Fitting an antibody to a GIY-YIG nuclease family protein

A binder at this site had to cover hydrophobic side chains interspersed with arginines, glutamates and exposed backbone, without leaving the polar groups it buried short of partners. The target was an archaeal GIY-YIG nuclease family protein, and the binder an antibody Fv. The structures and binding effects described here all came from computation, not experiment.

Target sequence: MPKLHESDITGKITCHNVPEVSGVYLITDLNGEVLYVGHSDCLRRRIAYLESGTELHTASRLLINYQSKSEKAFAHWIICENYKARERQLKQKYNPPWNKK

Starting Fv: VH: QVHLVQSGSELKKPGASVKVSCKASGYSITDYPMKWVRQAPGQGLEWMGWIGVEEDSQAYAQGFTGRFVFSLDTSVDTAFLEISSLKTEDTGIYYCATDLFEFGPEPFSVKISESVWGRGTLVTVSS VL: QSVLTQPPSASGTPGQSVNISCSGSSSNIGGQYVYWYQQLPGTAPKLLIYRNDERPSGVPDRFSGSKSDTSASLAISGLRSEDEADYYCATTDYSLDAYLFGGGTKLTVL

Here is the predicted structure of the unmutated complex.
Amino acid sequence: MPKLHESDITGKITCHNVPEVSGVYLITDLNGEVLYVGHSDCLRRRIAYLESGTELHTASRLLINYQSKSEKAFAHWIICENYKARERQLKQKYNPPWNKK
Amino acid sequence: QVHLVQSGSELKKPGASVKVSCKASGYSITDYPMKWVRQAPGQGLEWMGWIGVEEDSQAYAQGFTGRFVFSLDTSVDTAFLEISSLKTEDTGIYYCATDLFEFGPEPFSVKISESVWGRGTLVTVSS
Amino acid sequence: QSVLTQPPSASGTPGQSVNISCSGSSSNIGGQYVYWYQQLPGTAPKLLIYRNDERPSGVPDRFSGSKSDTSASLAISGLRSEDEADYYCATTDYSLDAYLFGGGTKLTVL
């Protein structure tokens, strides 16, 4: 699987500092392999939402299961206006395994 | 105070439609997803699914992917459940619920500060 | 015939402790968060436990949750008559792509 290119991202999540802006996010493993690509009107809310475990969102279920096995996931974000088009582009580029489920 | 106020009981015949409302007060429905739960008479709880404000932010549990439609009207902070082509087995109490999150100190870490449920709407479907 | 199996009933006397079990599988309890709900007669459910063992604000610490392998347990200590209710476990199932409730346990306080 292709690893995340730093030229594709605006920033990465270092803790609770995810911005309250719209854009695209990516979930990677510790080696930078891209597991999931998504979008949100508010990246901070979306990231918190995924970890809450209160909905049937595919990425949320896979993230929780992944971390329950003592594996670490990392989030990265891209601030952009055309986030749906960027999301499609990045799904094609990285072919993330969690987007297929 | 956060409250979810649901519309009143409904008595319907098979084949009709019903629209249950769930009005939020004390918060905006754009902030947290709304969940729907059914309870048939004398039975346990069933998750029906959830809806959020973002495009494509909704999912229906298996068994609820046809005649059941969730919607939101953010201008009046109200969630709706519409059930079409009602069947007698649709009889039950329908609850809306939400969990208010706050961020934890870590990425992928949240805690629930408050869990809020409506009182339920009884829908009775009989000939 | 719930995927999550709970005993249909449990009982205890005031002041004692009771445990309510919830049995599932590796695709649900084993890898997903477990929730516990209390439903008093004629009322809406109330969240007691989320994320296996955490309590929302206002839920007393005599309610506690735990899980091991593919089973979860709700413990109620210092049992009171007002604890007489139905109790449901809940979780998601990674393999079924489903949100699950257990069948419920009716707790009687004698």

Binder residues carry H: for the heavy chain or L: for the light, and unprefixed residues belong to the target. Numbering is sequential along each chain. Each mutant was built on and compared with the reference, the best design up to that point.

L:Y33E/L:R51E came out far behind in the prediction. L:Y33 had hydrogen-bonded to E51 and lain against S52 and I64, while L:R51 had formed a salt bridge with E51. The mutant could not be placed reliably, so its contacts are unknown, but surrounding a target glutamate with more carboxylates plausibly caused repulsion.

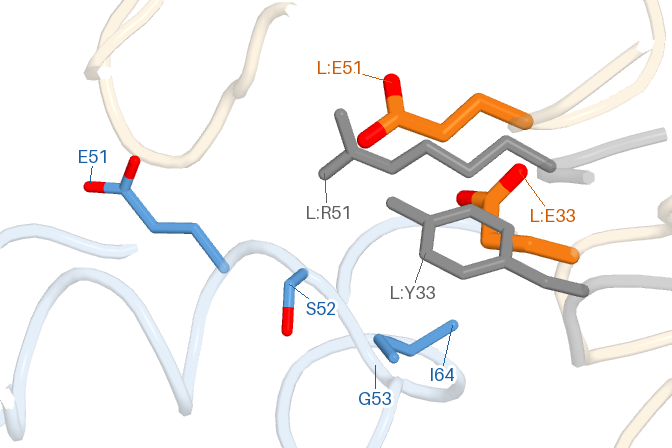
L:Y33E/L:R51E near E51, S52 and I64, with old side chains gray, new ones orange and target residues blue. Throughout, dashed lines are the polar contacts of just the one model drawn; the text counts only contacts that most of the models share.

H:T30S/H:D31S/L:Y94F made no appreciable predicted difference. Both heavy-chain positions only grazed R45, before and after. In CDR-L3, the phenylalanine kept the tyrosine's contact with N65 but lost L62. The starting design remained the reference.

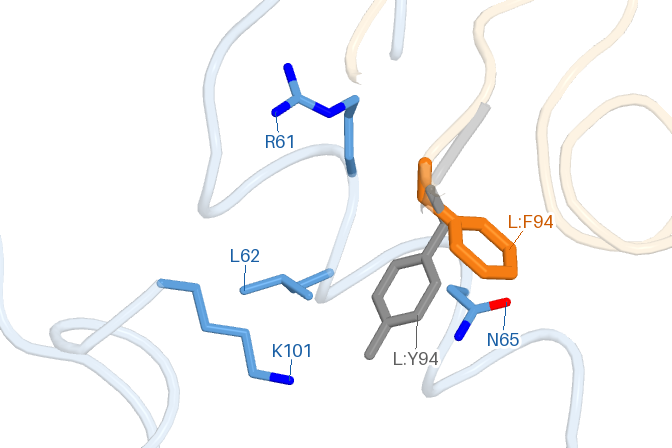
L:Y94F beside R61, L62 and N65.

H:E55Q/H:F103E/L:G31Q gave a large predicted loss. H:E55 had paired with K84, H:F103 had rested against R44 and A48, and L:G31 had sat at the fringe of I64, N65 and S68. No trustworthy pose emerged. Giving up both a salt bridge and an aromatic contact may have hurt, but the blame could not be divided.

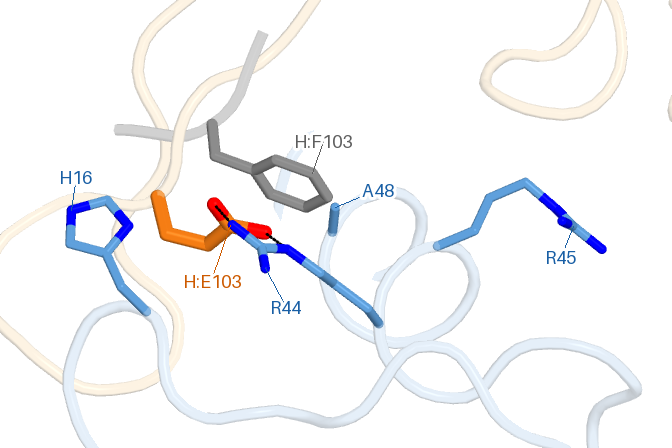
H:F103E with H16, R44, R45 and A48.

L:Y33K/L:R51N/L:D97N was computed to be roughly neutral. L:N51 fell out of contact, but L:K33 took over the salt bridge to E51 while still touching S52 and I64. L:N97 exchanged the salt bridge to R61 for a hydrogen bond. The positive charge facing E51 could apparently come from either loop, though the edits were not kept.

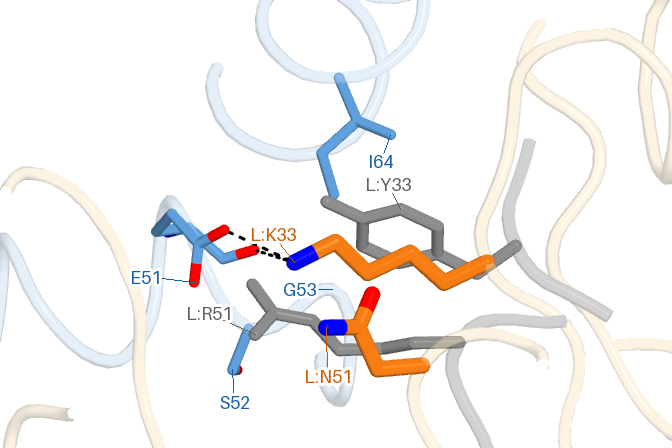
L:Y33K/L:R51N around E51, S52, G53 and I64.

H:D31L/H:F101L/H:I112M finished about level in the prediction. H:L101 reached A48 and Y49 as well as S52, which the phenylalanine had already touched. H:L31 stayed marginal to R45, and H:M112 lost a faint contact with T54. The wider hydrophobic coverage brought no net benefit.

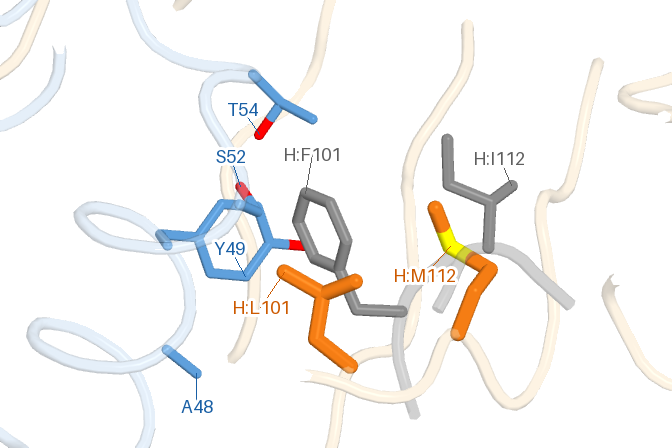
H:F101L/H:I112M near A48, Y49, S52 and T54.

L:G31S/L:Y35F came out ahead in the prediction. The serine settled against N65, which the glycine had only brushed. L:Y35 had hydrogen-bonded to the backbone of S52 and G53, whereas the phenylalanine lay against G53 and T54. H:D31 also gained a backbone hydrogen bond to R45. Closer packing may have outweighed the lost hydroxyl, although neither edit was tested alone. This mutant became the reference.

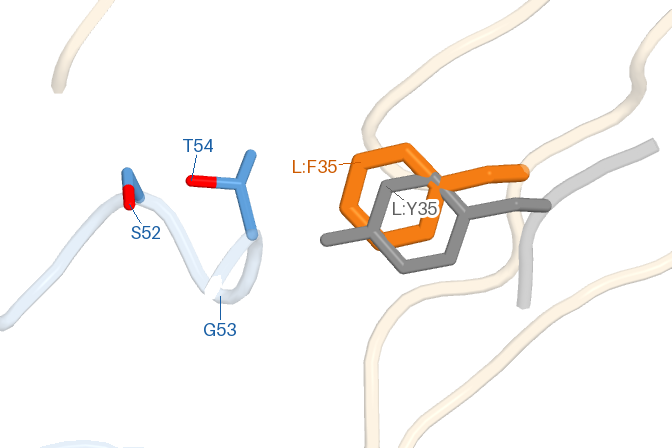
L:Y35F beside S52, G53 and T54.

H:F108W was computed to be favorable. The CDR-H3 phenylalanine had occupied a largely hydrophobic patch made by I47, E51, L63, A73 and A75. Tryptophan held that patch, added contact with F74 and hydrogen-bonded to the A73 backbone. An indole offers both a broader face and an NH donor, which probably suited this mixed surface. The edit joined the reference.

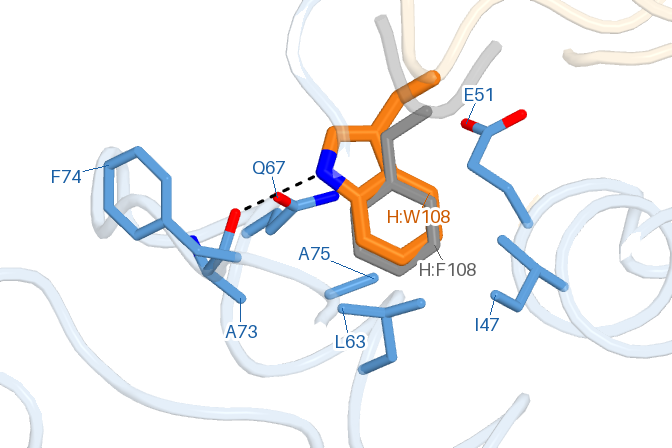
H:F108W among I47, E51, L63, Q67, A73, F74 and A75.

L:D97E left the prediction essentially unchanged. The longer side chain preserved the salt bridge to R61 and added packing against it, while small contacts came and went elsewhere. It was not adopted on this showing.

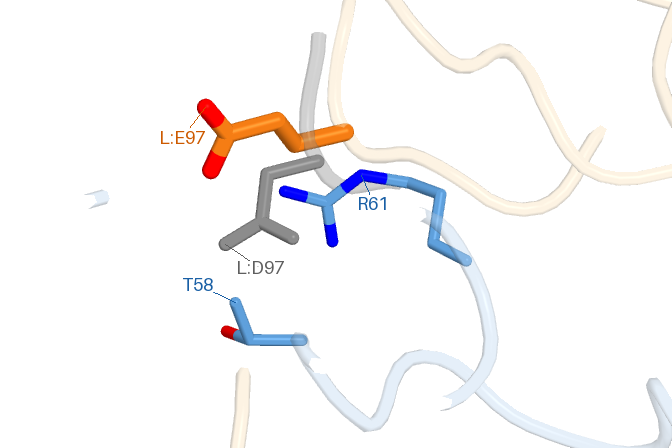
L:D97E with T58 and R61.

H:V110K/L:Y99N produced a predicted loss. The lysine touched A48 and S52 as the valine had, but found no salt bridge. L:N99 remained against L56 and gained a hydrogen bond to the T54 backbone. The contacts gave no clear explanation, though an unpaired charge in a snug spot or the missing aromatic ring could have been costly.

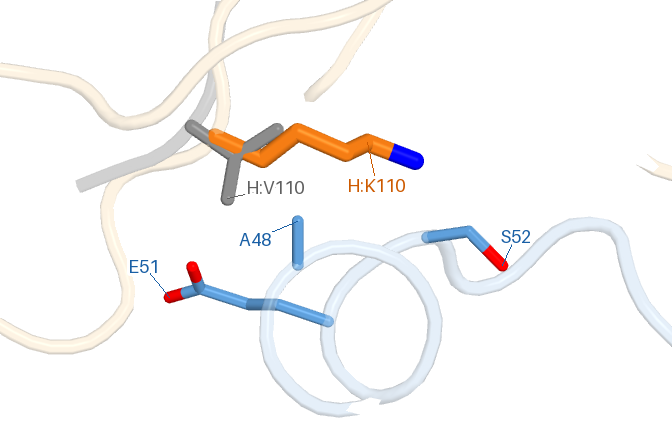
H:V110K near A48, E51 and S52.

H:K35H/H:D99N/H:F103K fell behind in the prediction. The first two positions stayed peripheral to T54. H:F103 had by now spread across H16, V18, R44, I47 and A48, and the lysine retained only H16. H:W108 also lost E51, F74 and its hydrogen bond to A73. A positive charge near R44 may have unsettled the whole loop.

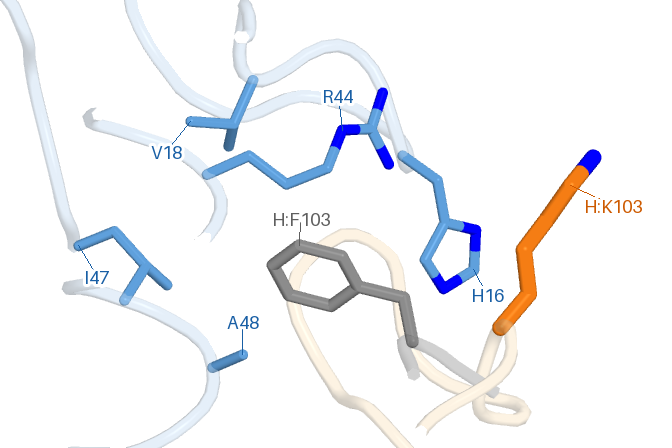
H:F103K with H16, V18, R44, I47 and A48.

H:E55N/H:V110N was computed to be unfavorable. H:N55 gave up the salt bridge to K84 and merely skimmed H39. H:N110 kept A48, lost S52 and hydrogen-bonded to E51. Those new bonds apparently did not repay the lost ion pair and nonpolar contact, though the edits' shares were unresolved.

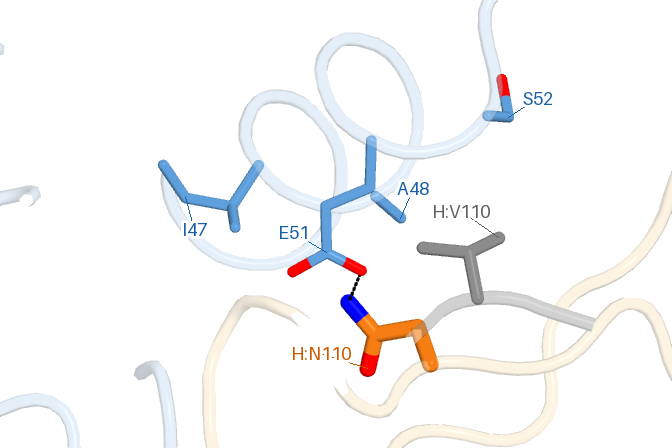
H:V110N beside I47, A48, E51 and S52.

L:Q32I registered a predicted loss. The CDR-L1 glutamine had lain against R61 and I64 and hydrogen-bonded to the R61 backbone. Isoleucine touched I64 and N65, but its side chain could not supply that bond. This single edit suggested that the amide mattered more here than added hydrophobicity.

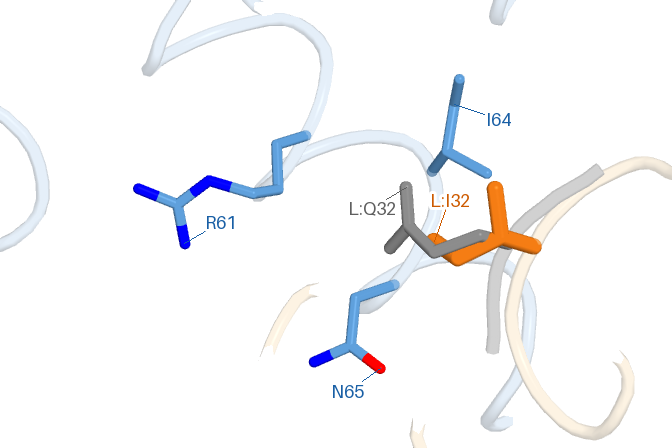
L:Q32I with R61, I64 and N65.

H:P107S/H:W108I came out behind in the prediction. The serine lost the proline's slight contacts with I13 and T14. Isoleucine reached I13, I47 and E51, but abandoned L63, F74, A75 and the bond to A73. It was probably too small for the patch, and removing proline may also have loosened the loop.

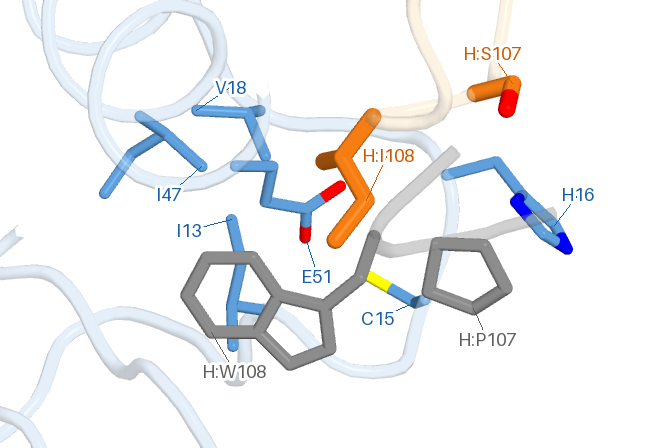
H:P107S/H:W108I near I13, C15, I47 and E51, with the old binder superposed on the new pose.

H:E102D/H:F103Q/L:D97E yielded a predicted gain. H:E102 had lacked a stable partner, whereas the shorter aspartate formed a salt bridge with R44. H:Q103 gave up the ring's contacts with I47 and A48 but hydrogen-bonded to R44 and the backbone of C15, N17 and V18. A neutral amide can both donate and accept, which may suit this loop edge better than the charged residues tried earlier. L:E97 again paired with R61, and H:K35 gained a salt bridge to E55. Since L:D97E alone had been neutral, the heavy-chain pair probably contributed most. All three edits entered the reference.

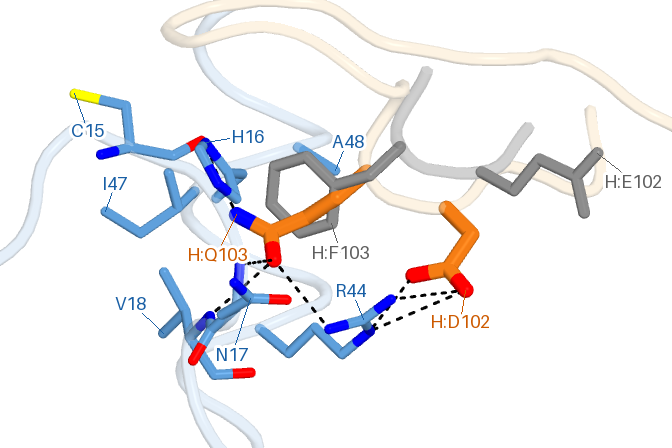
H:E102D/H:F103Q among C15, H16, N17, V18 and R44.

L:Y94F, now on its own, was computed to be about neutral. Phenylalanine kept the contacts with R61, L62 and N65, along with the main-chain hydrogen bond to R61. The hydroxyl seemed dispensable, and the reference stood.

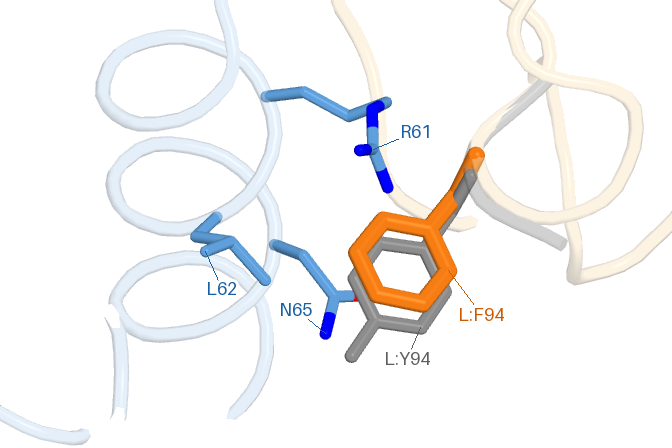
L:Y94F with R61, L62 and N65.

H:Y32F drew level in the prediction. Either CDR-H1 ring lay against R45, suggesting that this hydroxyl added little. The edit was not kept.

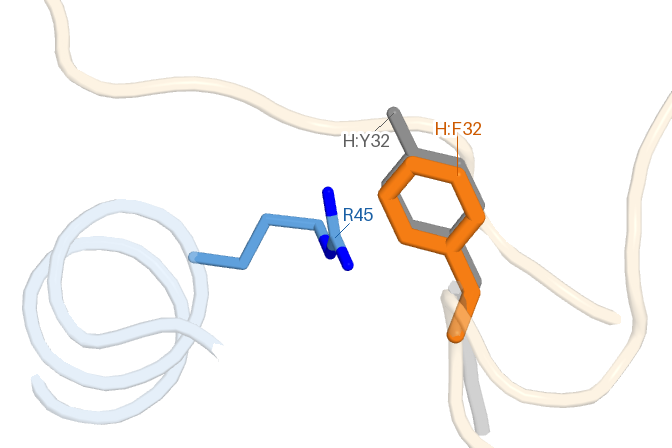
H:Y32F beside R45.

The best design overall carried H:E102D/H:F103Q/H:F108W and L:G31S/L:Y35F/L:D97E. It came out far ahead of the start in the prediction, with moderate confidence in the modelled interface.

Final Fv: VH: QVHLVQSGSELKKPGASVKVSCKASGYSITDYPMKWVRQAPGQGLEWMGWIGVEEDSQAYAQGFTGRFVFSLDTSVDTAFLEISSLKTEDTGIYYCATDLFDQGPEPWSVKISESVWGRGTLVTVSS VL: QSVLTQPPSASGTPGQSVNISCSGSSSNIGSQYVFWYQQLPGTAPKLLIYRNDERPSGVPDRFSGSKSDTSASLAISGLRSEDEADYYCATTDYSLEAYLFGGGTKLTVL

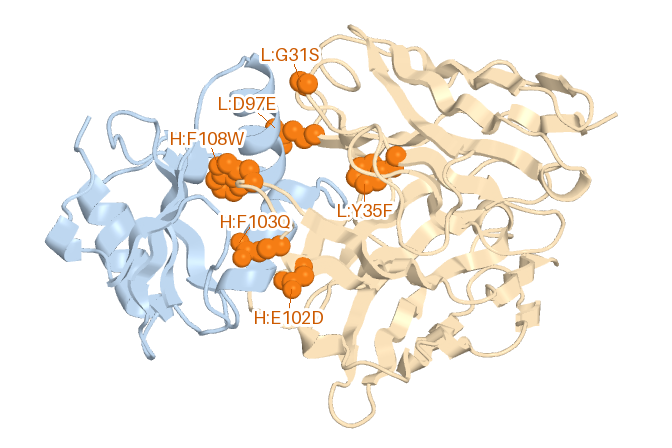
The final complex, with the target pale blue, the binder pale orange and side chains that differ from the start as orange spheres.

The predictions favored a CDR-H3 with tryptophan at H:108, covering L63, F74 and A75 and bonding to the A73 backbone. Alongside it they favored, as a pair, aspartate at H:102 for R44 and glutamine at H:103 for the backbone from C15 to V18. In the light chain, they supported glutamine at L:32 for the R61 backbone, serine at L:31 together with phenylalanine at L:35, and a positive charge facing E51 from L:51 or L:33. Either aromatic ring served at L:94 and H:32, and an acid or amide at L:97.

The predictions argued against acids around E51 and a hydrophobic replacement for L:Q32. On the less certain evidence of combined edits, they also disfavored a charge at H:103, a smaller aliphatic residue at H:108, polar replacements for H:V110, and breaking the salt bridge between H:E55 and K84.